Changes to a nanobody against a bacterial PD(D/E)XK endonuclease domain-containing protein

The target, a bacterial PD(D/E)XK endonuclease domain-containing protein (possibly one domain of it): MSRQNTHLESEGAEFLVLGNLLTLGIPSYKTYTNMAGYDITATNPEQNKSARIQVKSRWRTGAEGFIIKNFACDFVVVLLNRGSKDGTAKVLAPEFYVLPVATVQQLHNPSSKWGKLSLSKIPGFKEQRDQWQIISEFLNQ

The starting nanobody (VHH): QLQLVESGGGLVQAGGSMRLSCAASRNIFDYTMGWHRQAPGKQRELVAKIFIDKPEYADSVKGRFTISRDNTKNTVYLQMNSLKVEDTAVYYCAAYSKLLKRYYWGQGTQVTVSS

The predicted pose of the binder on its target:
Amino acid sequence: MSRQNTHLESEGAEFLVLGNLLTLGIPSYKTYTNMAGYDITATNPEQNKSARIQVKSRWRTGAEGFIIKNFACDFVVVLLNRGSKDGTAKVLAPEFYVLPVATVQQLHNPSSKWGKLSLSKIPGFKEQRDQWQIISEFLNQ
Amino acid sequence: QLQLVESGGGLVQAGGSMRLSCAASRNIFDYTMGWHRQAPGKQRELVAKIFIDKPEYADSVKGRFTISRDNTKNTVYLQMNSLKVEDTAVYYCAAYSKLLKRYYWGQGTQVTVSS
């Protein structure tokens, strides 16, 4: 019945990403209001480093497209919460794909569509599943 | 931390073909992977590089060499065809992370093209 990429789905995705970062021992915080380009700050206070993380989510469908127009962040984490278009298939556990922003920005330009990028058109995206350690590597340099 | 190991080098006659492999110790999705070469007494030069599925080649090897990658095996390949004596060099696998602003290098593999 409902295909909802609503405020609830996007808010929930941000908390799921935050939860993954925290349980991996990465001090992280949701940004509140008026923060351009990102939703979460991950930190390494010992190195005086931070990472700005934008969260994108696609819910209940096989669709892997998302809109991104602001690249003022360090990472884009895409959450897919797979199901079916008509809502009859069981919704599976969330899948998280960790992408450095430079990769997203470069692929966005070669894809030529304004503001829209499909995860399925990114060669090798499946291997980016749960690659949280690239954020840790960034924070520890 | 990223380790790169080249293989596939050796001796080949001019006009022949050879395929180099570079195995990476981790996921290389966000790296620009490449091959450089250094002939005796010369500076190291770029041969080919690839980011995602977009290759770029030095003019001296266009049409003869093909770079490719297999992300499931964390491996990059250089297929070298129509080899010339001037292709003789030590070939190095390189990885560049724009995220980390760092290069990583393999130890190299010798390619010798005999006439």

The modelled site spanned the target's helical T103, Q106, L107, Q128, E137 and F138, its strand residues F75, L99 and P100, and the I122–G124 loop. In the nanobody's CDR1, R26 formed a salt bridge, N27 made hydrogen bonds, and F29 and D30 lay against the surface. CDR2 contributed F51, I52 and D53, CDR3 contributed its own L99, and framework T72 touched target E127.

Numbering runs sequentially along each chain, with no antibody scheme, and every change was made in the nanobody. All structures and binding outcomes here came from computation, and none was measured.

1. F51N, in CDR2, ranked far lower than the starting design, which remained the parent sequence (the best so far). The phenylalanine had rested on target T103 and Q106, and with asparagine the nanobody could not be placed reliably. A broad ring can cover the carbon-rich parts of these polar helix residues, which a short amide probably could not do.

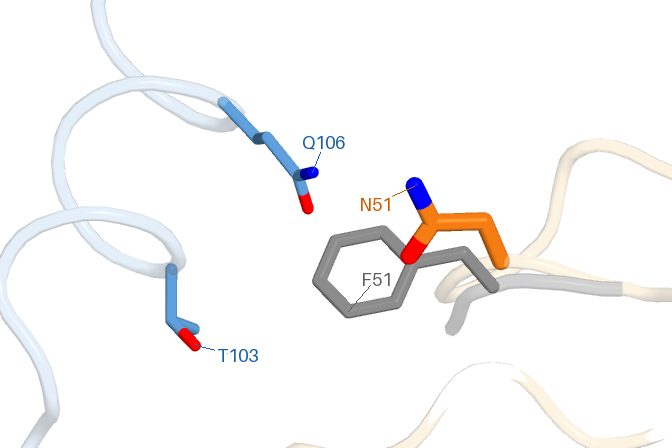
F51N beside target T103 and Q106, with the old side chain gray, the new one orange and target residues blue. In every panel, a dashed line is a polar contact in that particular model; the description keeps to bonds found in a majority of the models.

2. F51L in CDR2 with L99M in CDR3 was predicted to diminish binding sharply. In the parent sequence, F51 met target T103 and Q106 while nanobody L99 met target F75 and F138, but the candidate had no dependable pose. Both replacements were hydrophobic, which suggested that shape also mattered at one or both positions.

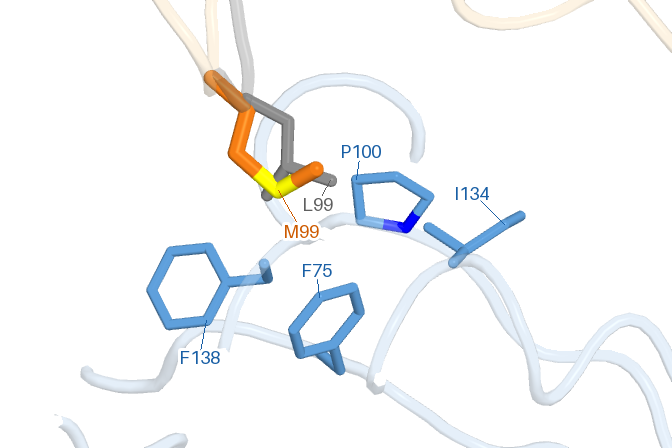
L99M with target F75, P100, I134 and F138.

3. F29H, in CDR1, was expected to hurt binding badly. F29 had nestled among target L99, T103, I122, G124 and Q128, and no convincing complex emerged with histidine. Histidine keeps a flat ring but brings two nitrogens that need hydrogen-bond partners, probably a poor trade in this partly hydrophobic patch.

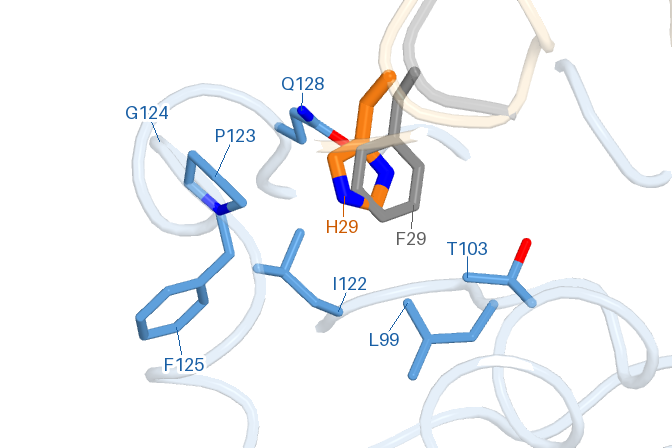
F29H among target L99, T103, I122, G124, F125 and Q128.

4. F51H in CDR2 with L99M in CDR3 ranked much lower. The pose became too uncertain to show what replaced the ring's contacts with target T103 and Q106, or the leucine's with target F75 and F138. Added polarity at position 51 and a more flexible chain at 99 were both plausible causes, since neither change was tried alone.

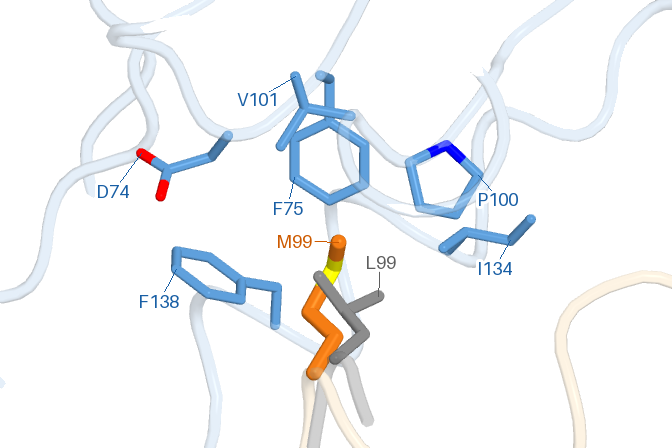
L99M near target D74, F75, P100, V101, I134 and F138.

5. D30I in CDR1 with F51R in CDR2 was predicted to impair binding severely. D30 had touched target P100 and F51 had covered target T103 and Q106, but the new residues could not be located with confidence. Arginine put a flexible, charged chain in place of a rigid, nonpolar ring, a possible cost that this pair could not separate from the effect of D30I.

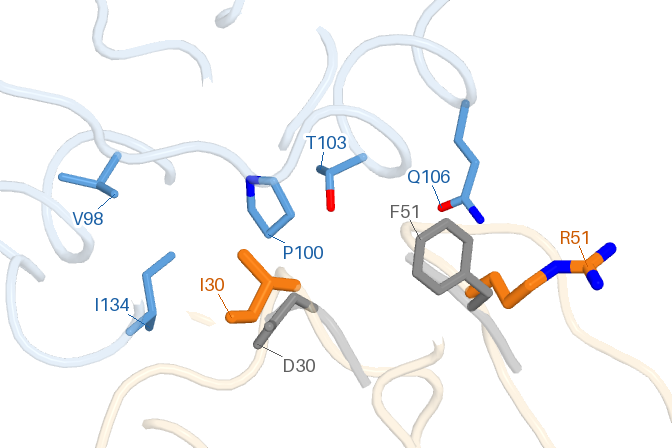
D30I and F51R with target V98, P100, T103, Q106 and I134.

6. R26Y with N27E, both in CDR1, ranked far below the parent sequence. R26 had formed a salt bridge with target E137, and N27 had hydrogen-bonded to target Q128 and the E127 backbone. The candidate gave no trustworthy pose. Tyrosine lacks the positive charge and glutamate lacks the amide's hydrogen-bond donor, so either could have removed a polar anchor.

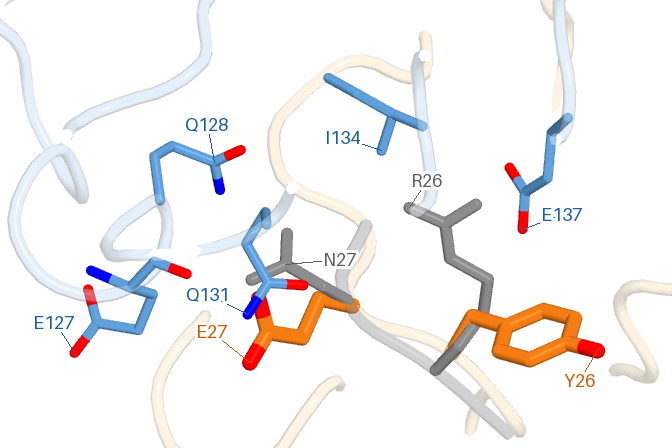
R26Y and N27E laid onto the parent's pose, near target E127, Q128 and E137.

7. L100S, in CDR3, was expected to hurt binding greatly. The leucine had only grazed target E137, F138 and Q141, yet with serine the binding mode was unresolved. Such light contacts did not explain so large a drop, although a bulky hydrophobic side chain may have helped to shape or shield the loop.

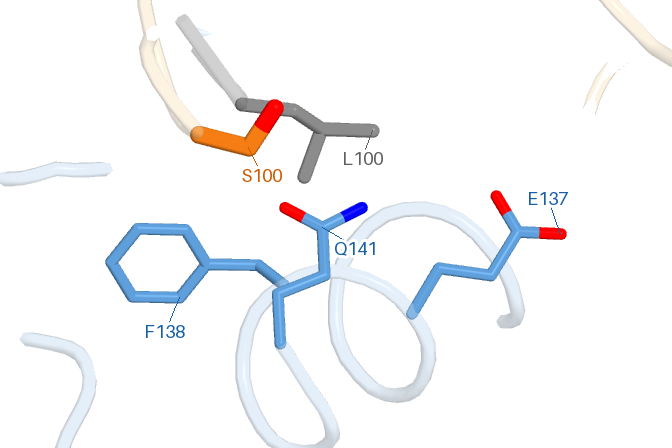
L100S beside target E137, F138 and Q141.

8. L99I, in CDR3, was predicted to diminish binding steeply. Leucine had fitted against the rings of target F75 and F138, whereas isoleucine left the nanobody without a credible placement. The two are the same size, but isoleucine branches nearer the backbone, which may have spoiled the fit or shifted the loop.

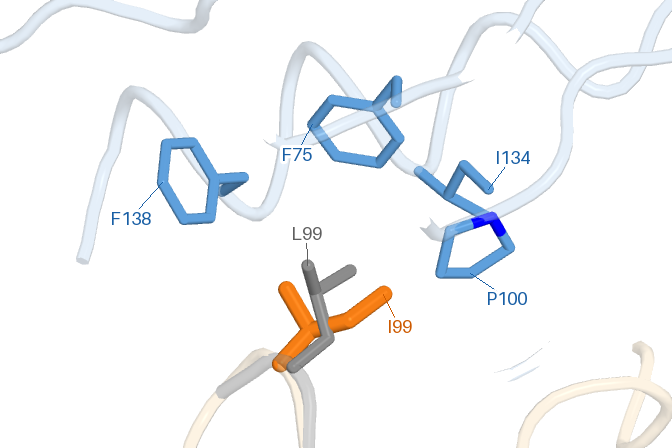
L99I with target F75, P100, I134 and F138.

9. D30I in CDR1 with K98L in CDR3 was predicted to improve binding, and this became the parent sequence. I30 kept the contact with target P100 and reached I134, while L98 settled onto target A102, which lysine had only brushed. Nanobody F29 traded target T103 for F125, I52 gained target I122, and framework N71 gained target G124. Replacing charges beside nonpolar surface probably helped, though neither change could be credited alone. The result also made F51R the likelier culprit in candidate 5.

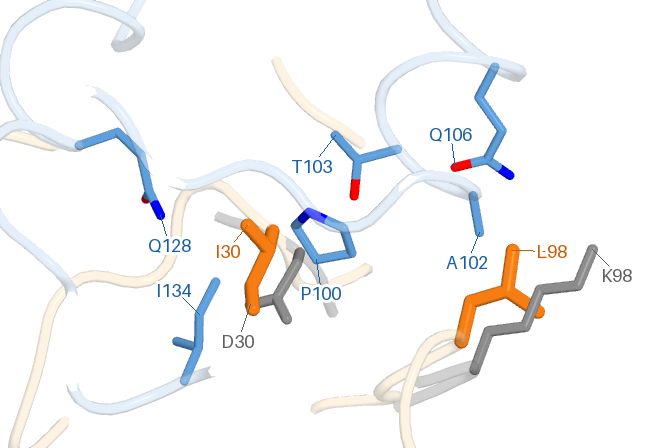
D30I and K98L with target P100, A102, T103, Q106, Q128 and I134.

10. I30N in CDR1 with L100F in CDR3 ranked higher, and both changes were carried forward. N30 stayed on target P100 and exchanged the I134 contact for a hydrogen bond to T103, a natural partner for a small amide. F100 lay against target E137 and Q141, where leucine had by then met F138 and Q141. Nanobody L98 spread onto target T103 and Q106, and N27 bonded to target Q128 while losing the E127 backbone. The gain could have come from either change or both.

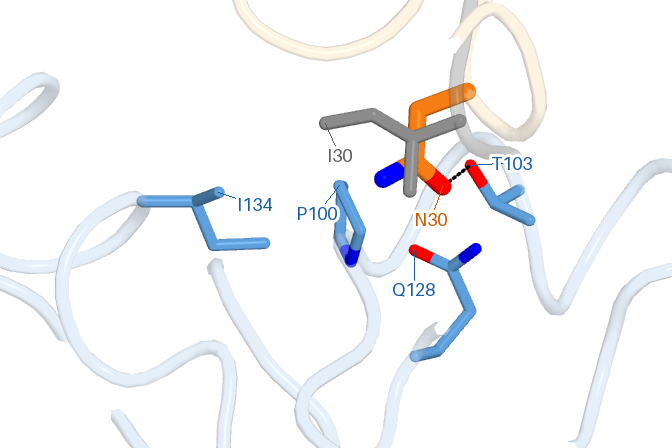
I30N with target P100, T103, Q128 and I134.

11. L98F, in CDR3, ranked lower and was not kept. Leucine had touched target A102, T103 and Q106, while phenylalanine held A102 and Q106 but lost T103. The branched aliphatic chain seemed to follow this turn of helix more closely than a larger, flat ring could.

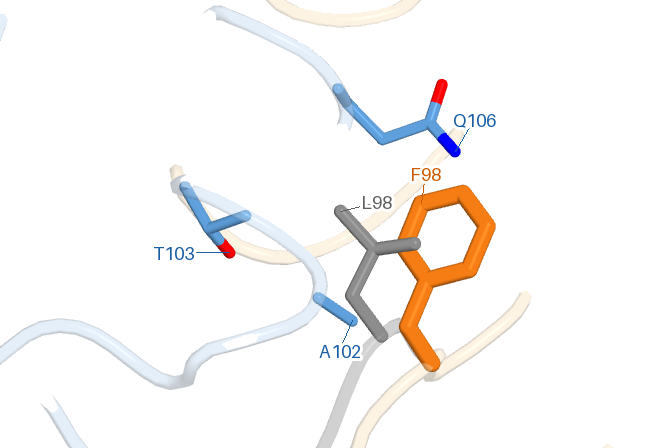
L98F against target A102, T103 and Q106.

12. N30D in CDR1 with F51Q in CDR2 was predicted to impair binding heavily. N30 had touched target P100 and bonded to T103, and F51 had covered target T103, Q106 and L107. No reliable arrangement was found for the candidate. Aspartate had been compatible with the starting pose, so the lost ring was the stronger suspect, although restoring the charge may also have cost something.

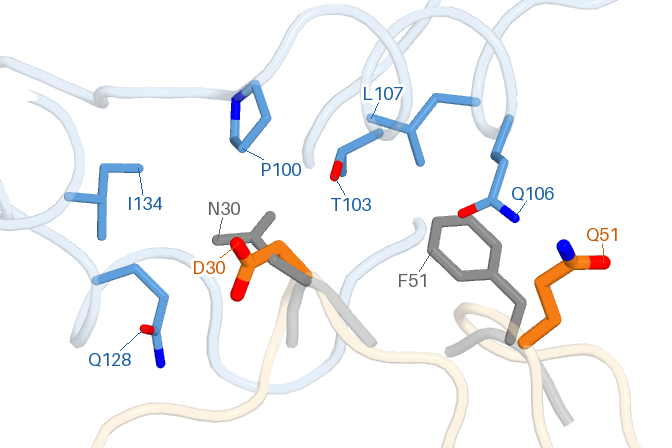
N30D and F51Q near target P100, T103, Q106 and L107.

13. T32I, in CDR1, was predicted to boost binding and joined the parent sequence. Threonine and isoleucine both made only glancing contact with target Q106, and elsewhere nanobody F51 lost its contact with target T103. The contacts did not account for the gain. Isoleucine keeps threonine's branching without the hydroxyl, so better packing within the nanobody was one possibility.

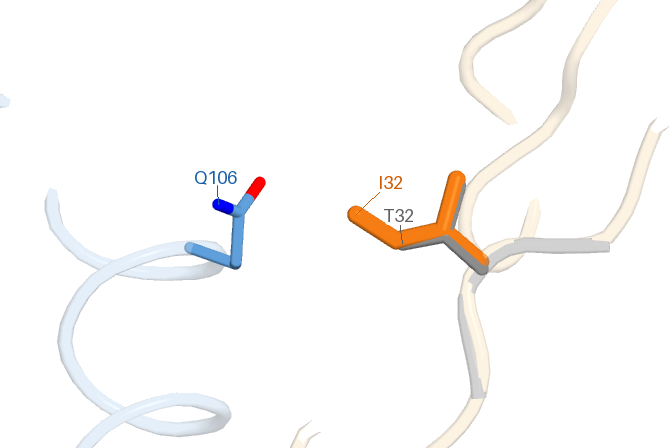
T32I beside target Q106.

14. N30Y in CDR1 with F100Y in CDR3 ranked far lower. Y30 replaced the hydrogen bond to target T103 with one to the target's V98 backbone, and pressed against target L99, P100, T103 and I134. Y100 shifted from target E137 to F138 while keeping Q141. Meanwhile, nanobody I52 lost target P123 and L98 lost target T103, suggesting that the added bulk made local contacts at the expense of the wider fit.

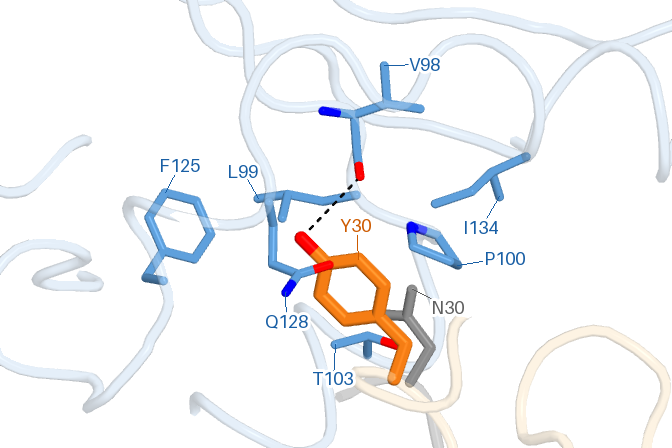
N30Y among target V98, L99, P100, T103 and I134.

15. N30F in CDR1 with F100Y in CDR3 was expected to hurt binding severely. F30 met target L99, T103 and F125 but lacked asparagine's hydrogen bond and its contact with target P100. Y100 again lay on target F138 and Q141, and nanobody I52 and L98 lost the same contacts as before. A ring may have been too large for position 30, but both candidates carried F100Y, so the blame could not be divided.

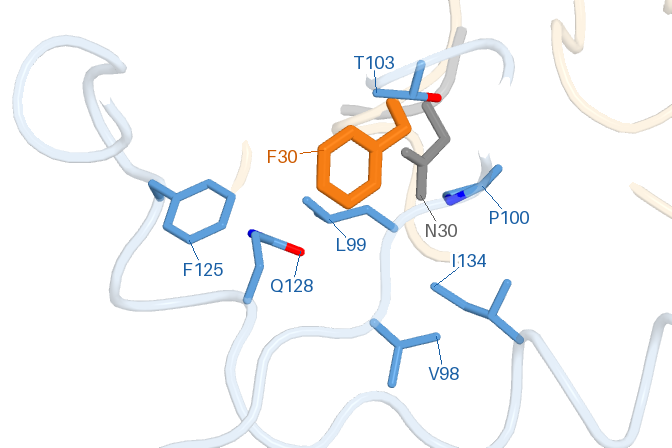
N30F among target L99, P100, T103 and F125.

16. N30L, in CDR1, was predicted to diminish binding greatly. Leucine touched target P100, T103 and I134, but its side chain could not keep the hydrogen bond to T103. This single change showed that position 30 mattered in its own right. Isoleucine had been accommodated in candidate 9 without that bond, so leucine's shape may have counted along with the lost polarity.

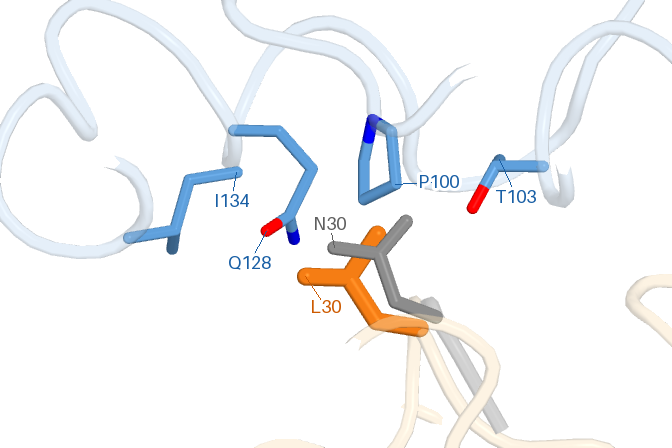
N30L with target P100, T103, Q128 and I134.

17. F29L in CDR1 with I52D in CDR2 ranked much lower than the parent sequence. F29 had contacted target T103, I122, G124, F125 and Q128, and I52 had leaned on target I122 and P123. The candidate's pose was too doubtful to read. Shrinking the ring and putting a charge against a nonpolar stretch of loop could each have been responsible.

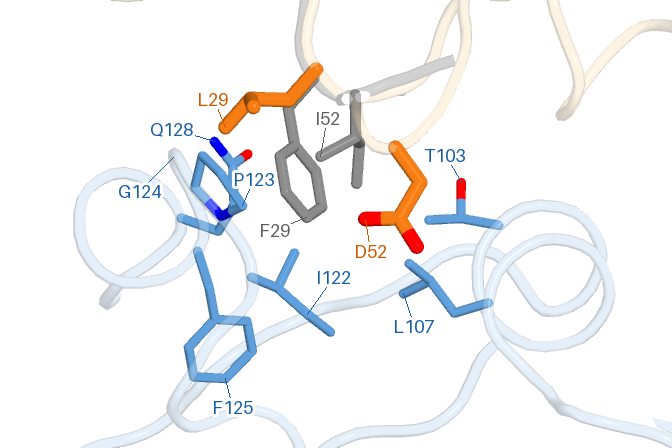
F29L and I52D laid onto the parent's pose, near target T103, I122, P123, G124, F125 and Q128.

18. F29I in CDR1 with D53N in CDR2 was predicted to impair binding sharply. I29 retained target I122, F125 and Q128 but no longer reached T103 or G124, and N53 only skimmed target P123, where aspartate had rested. Nanobody N27 gained some packing against target Q128. Isoleucine probably underfilled the space left by the ring, though D53N may have shared the cost.

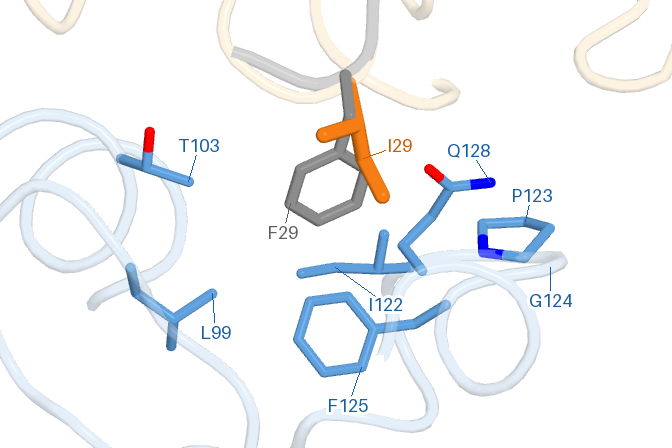
F29I among target T103, I122, G124, F125 and Q128.

The best design was candidate 13, which carried D30N, T32I, K98L and L100F relative to the start. It ranked far higher than the starting nanobody, and its interface was predicted with confidence.

The final sequence: QLQLVESGGGLVQAGGSMRLSCAASRNIFNYIMGWHRQAPGKQRELVAKIFIDKPEYADSVKGRFTISRDNTKNTVYLQMNSLKVEDTAVYYCAAYSLLFKRYYWGQGTQVTVSS

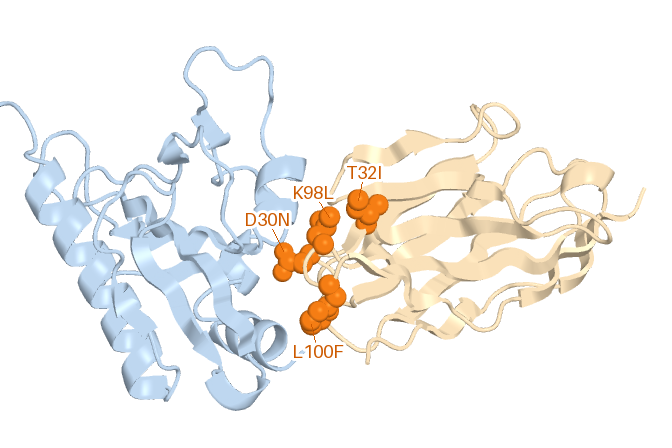
The whole final complex, with the target pale blue, the nanobody pale orange and the side chains that differ from the start as orange spheres.

Against this target, the predictions favored closely fitted hydrophobic side chains with a few polar anchors. In CDR1, that meant phenylalanine at 29 for the patch around target I122 and F125, and a small neutral amide at 30 to sit on target P100 and bond to T103. Nanobody R26 and N27 supplied partners for target E137 and Q128, though they were only tested together. Isoleucine was preferred to threonine at 32 despite making little contact.

In CDR2, the favored design kept F51 on target Q106 and L107, with I52 and D53 along the target's I122–P123 loop. In CDR3, it used leucine at 98 for the target's A102–Q106 helix, leucine at 99 for target F75 and F138, and a large hydrophobe at 100 beside target E137 and Q141.

Single changes argued against histidine at nanobody position 29, leucine at 30, asparagine at 51, phenylalanine at 98, isoleucine at 99 and serine at 100. Paired changes added weaker warnings against rings at 30 and a charge at 52, and every candidate that replaced F29 or F51 ranked far lower. Overall, the predictions favored matching shape and polarity at each position over simply adding bulk or contacts.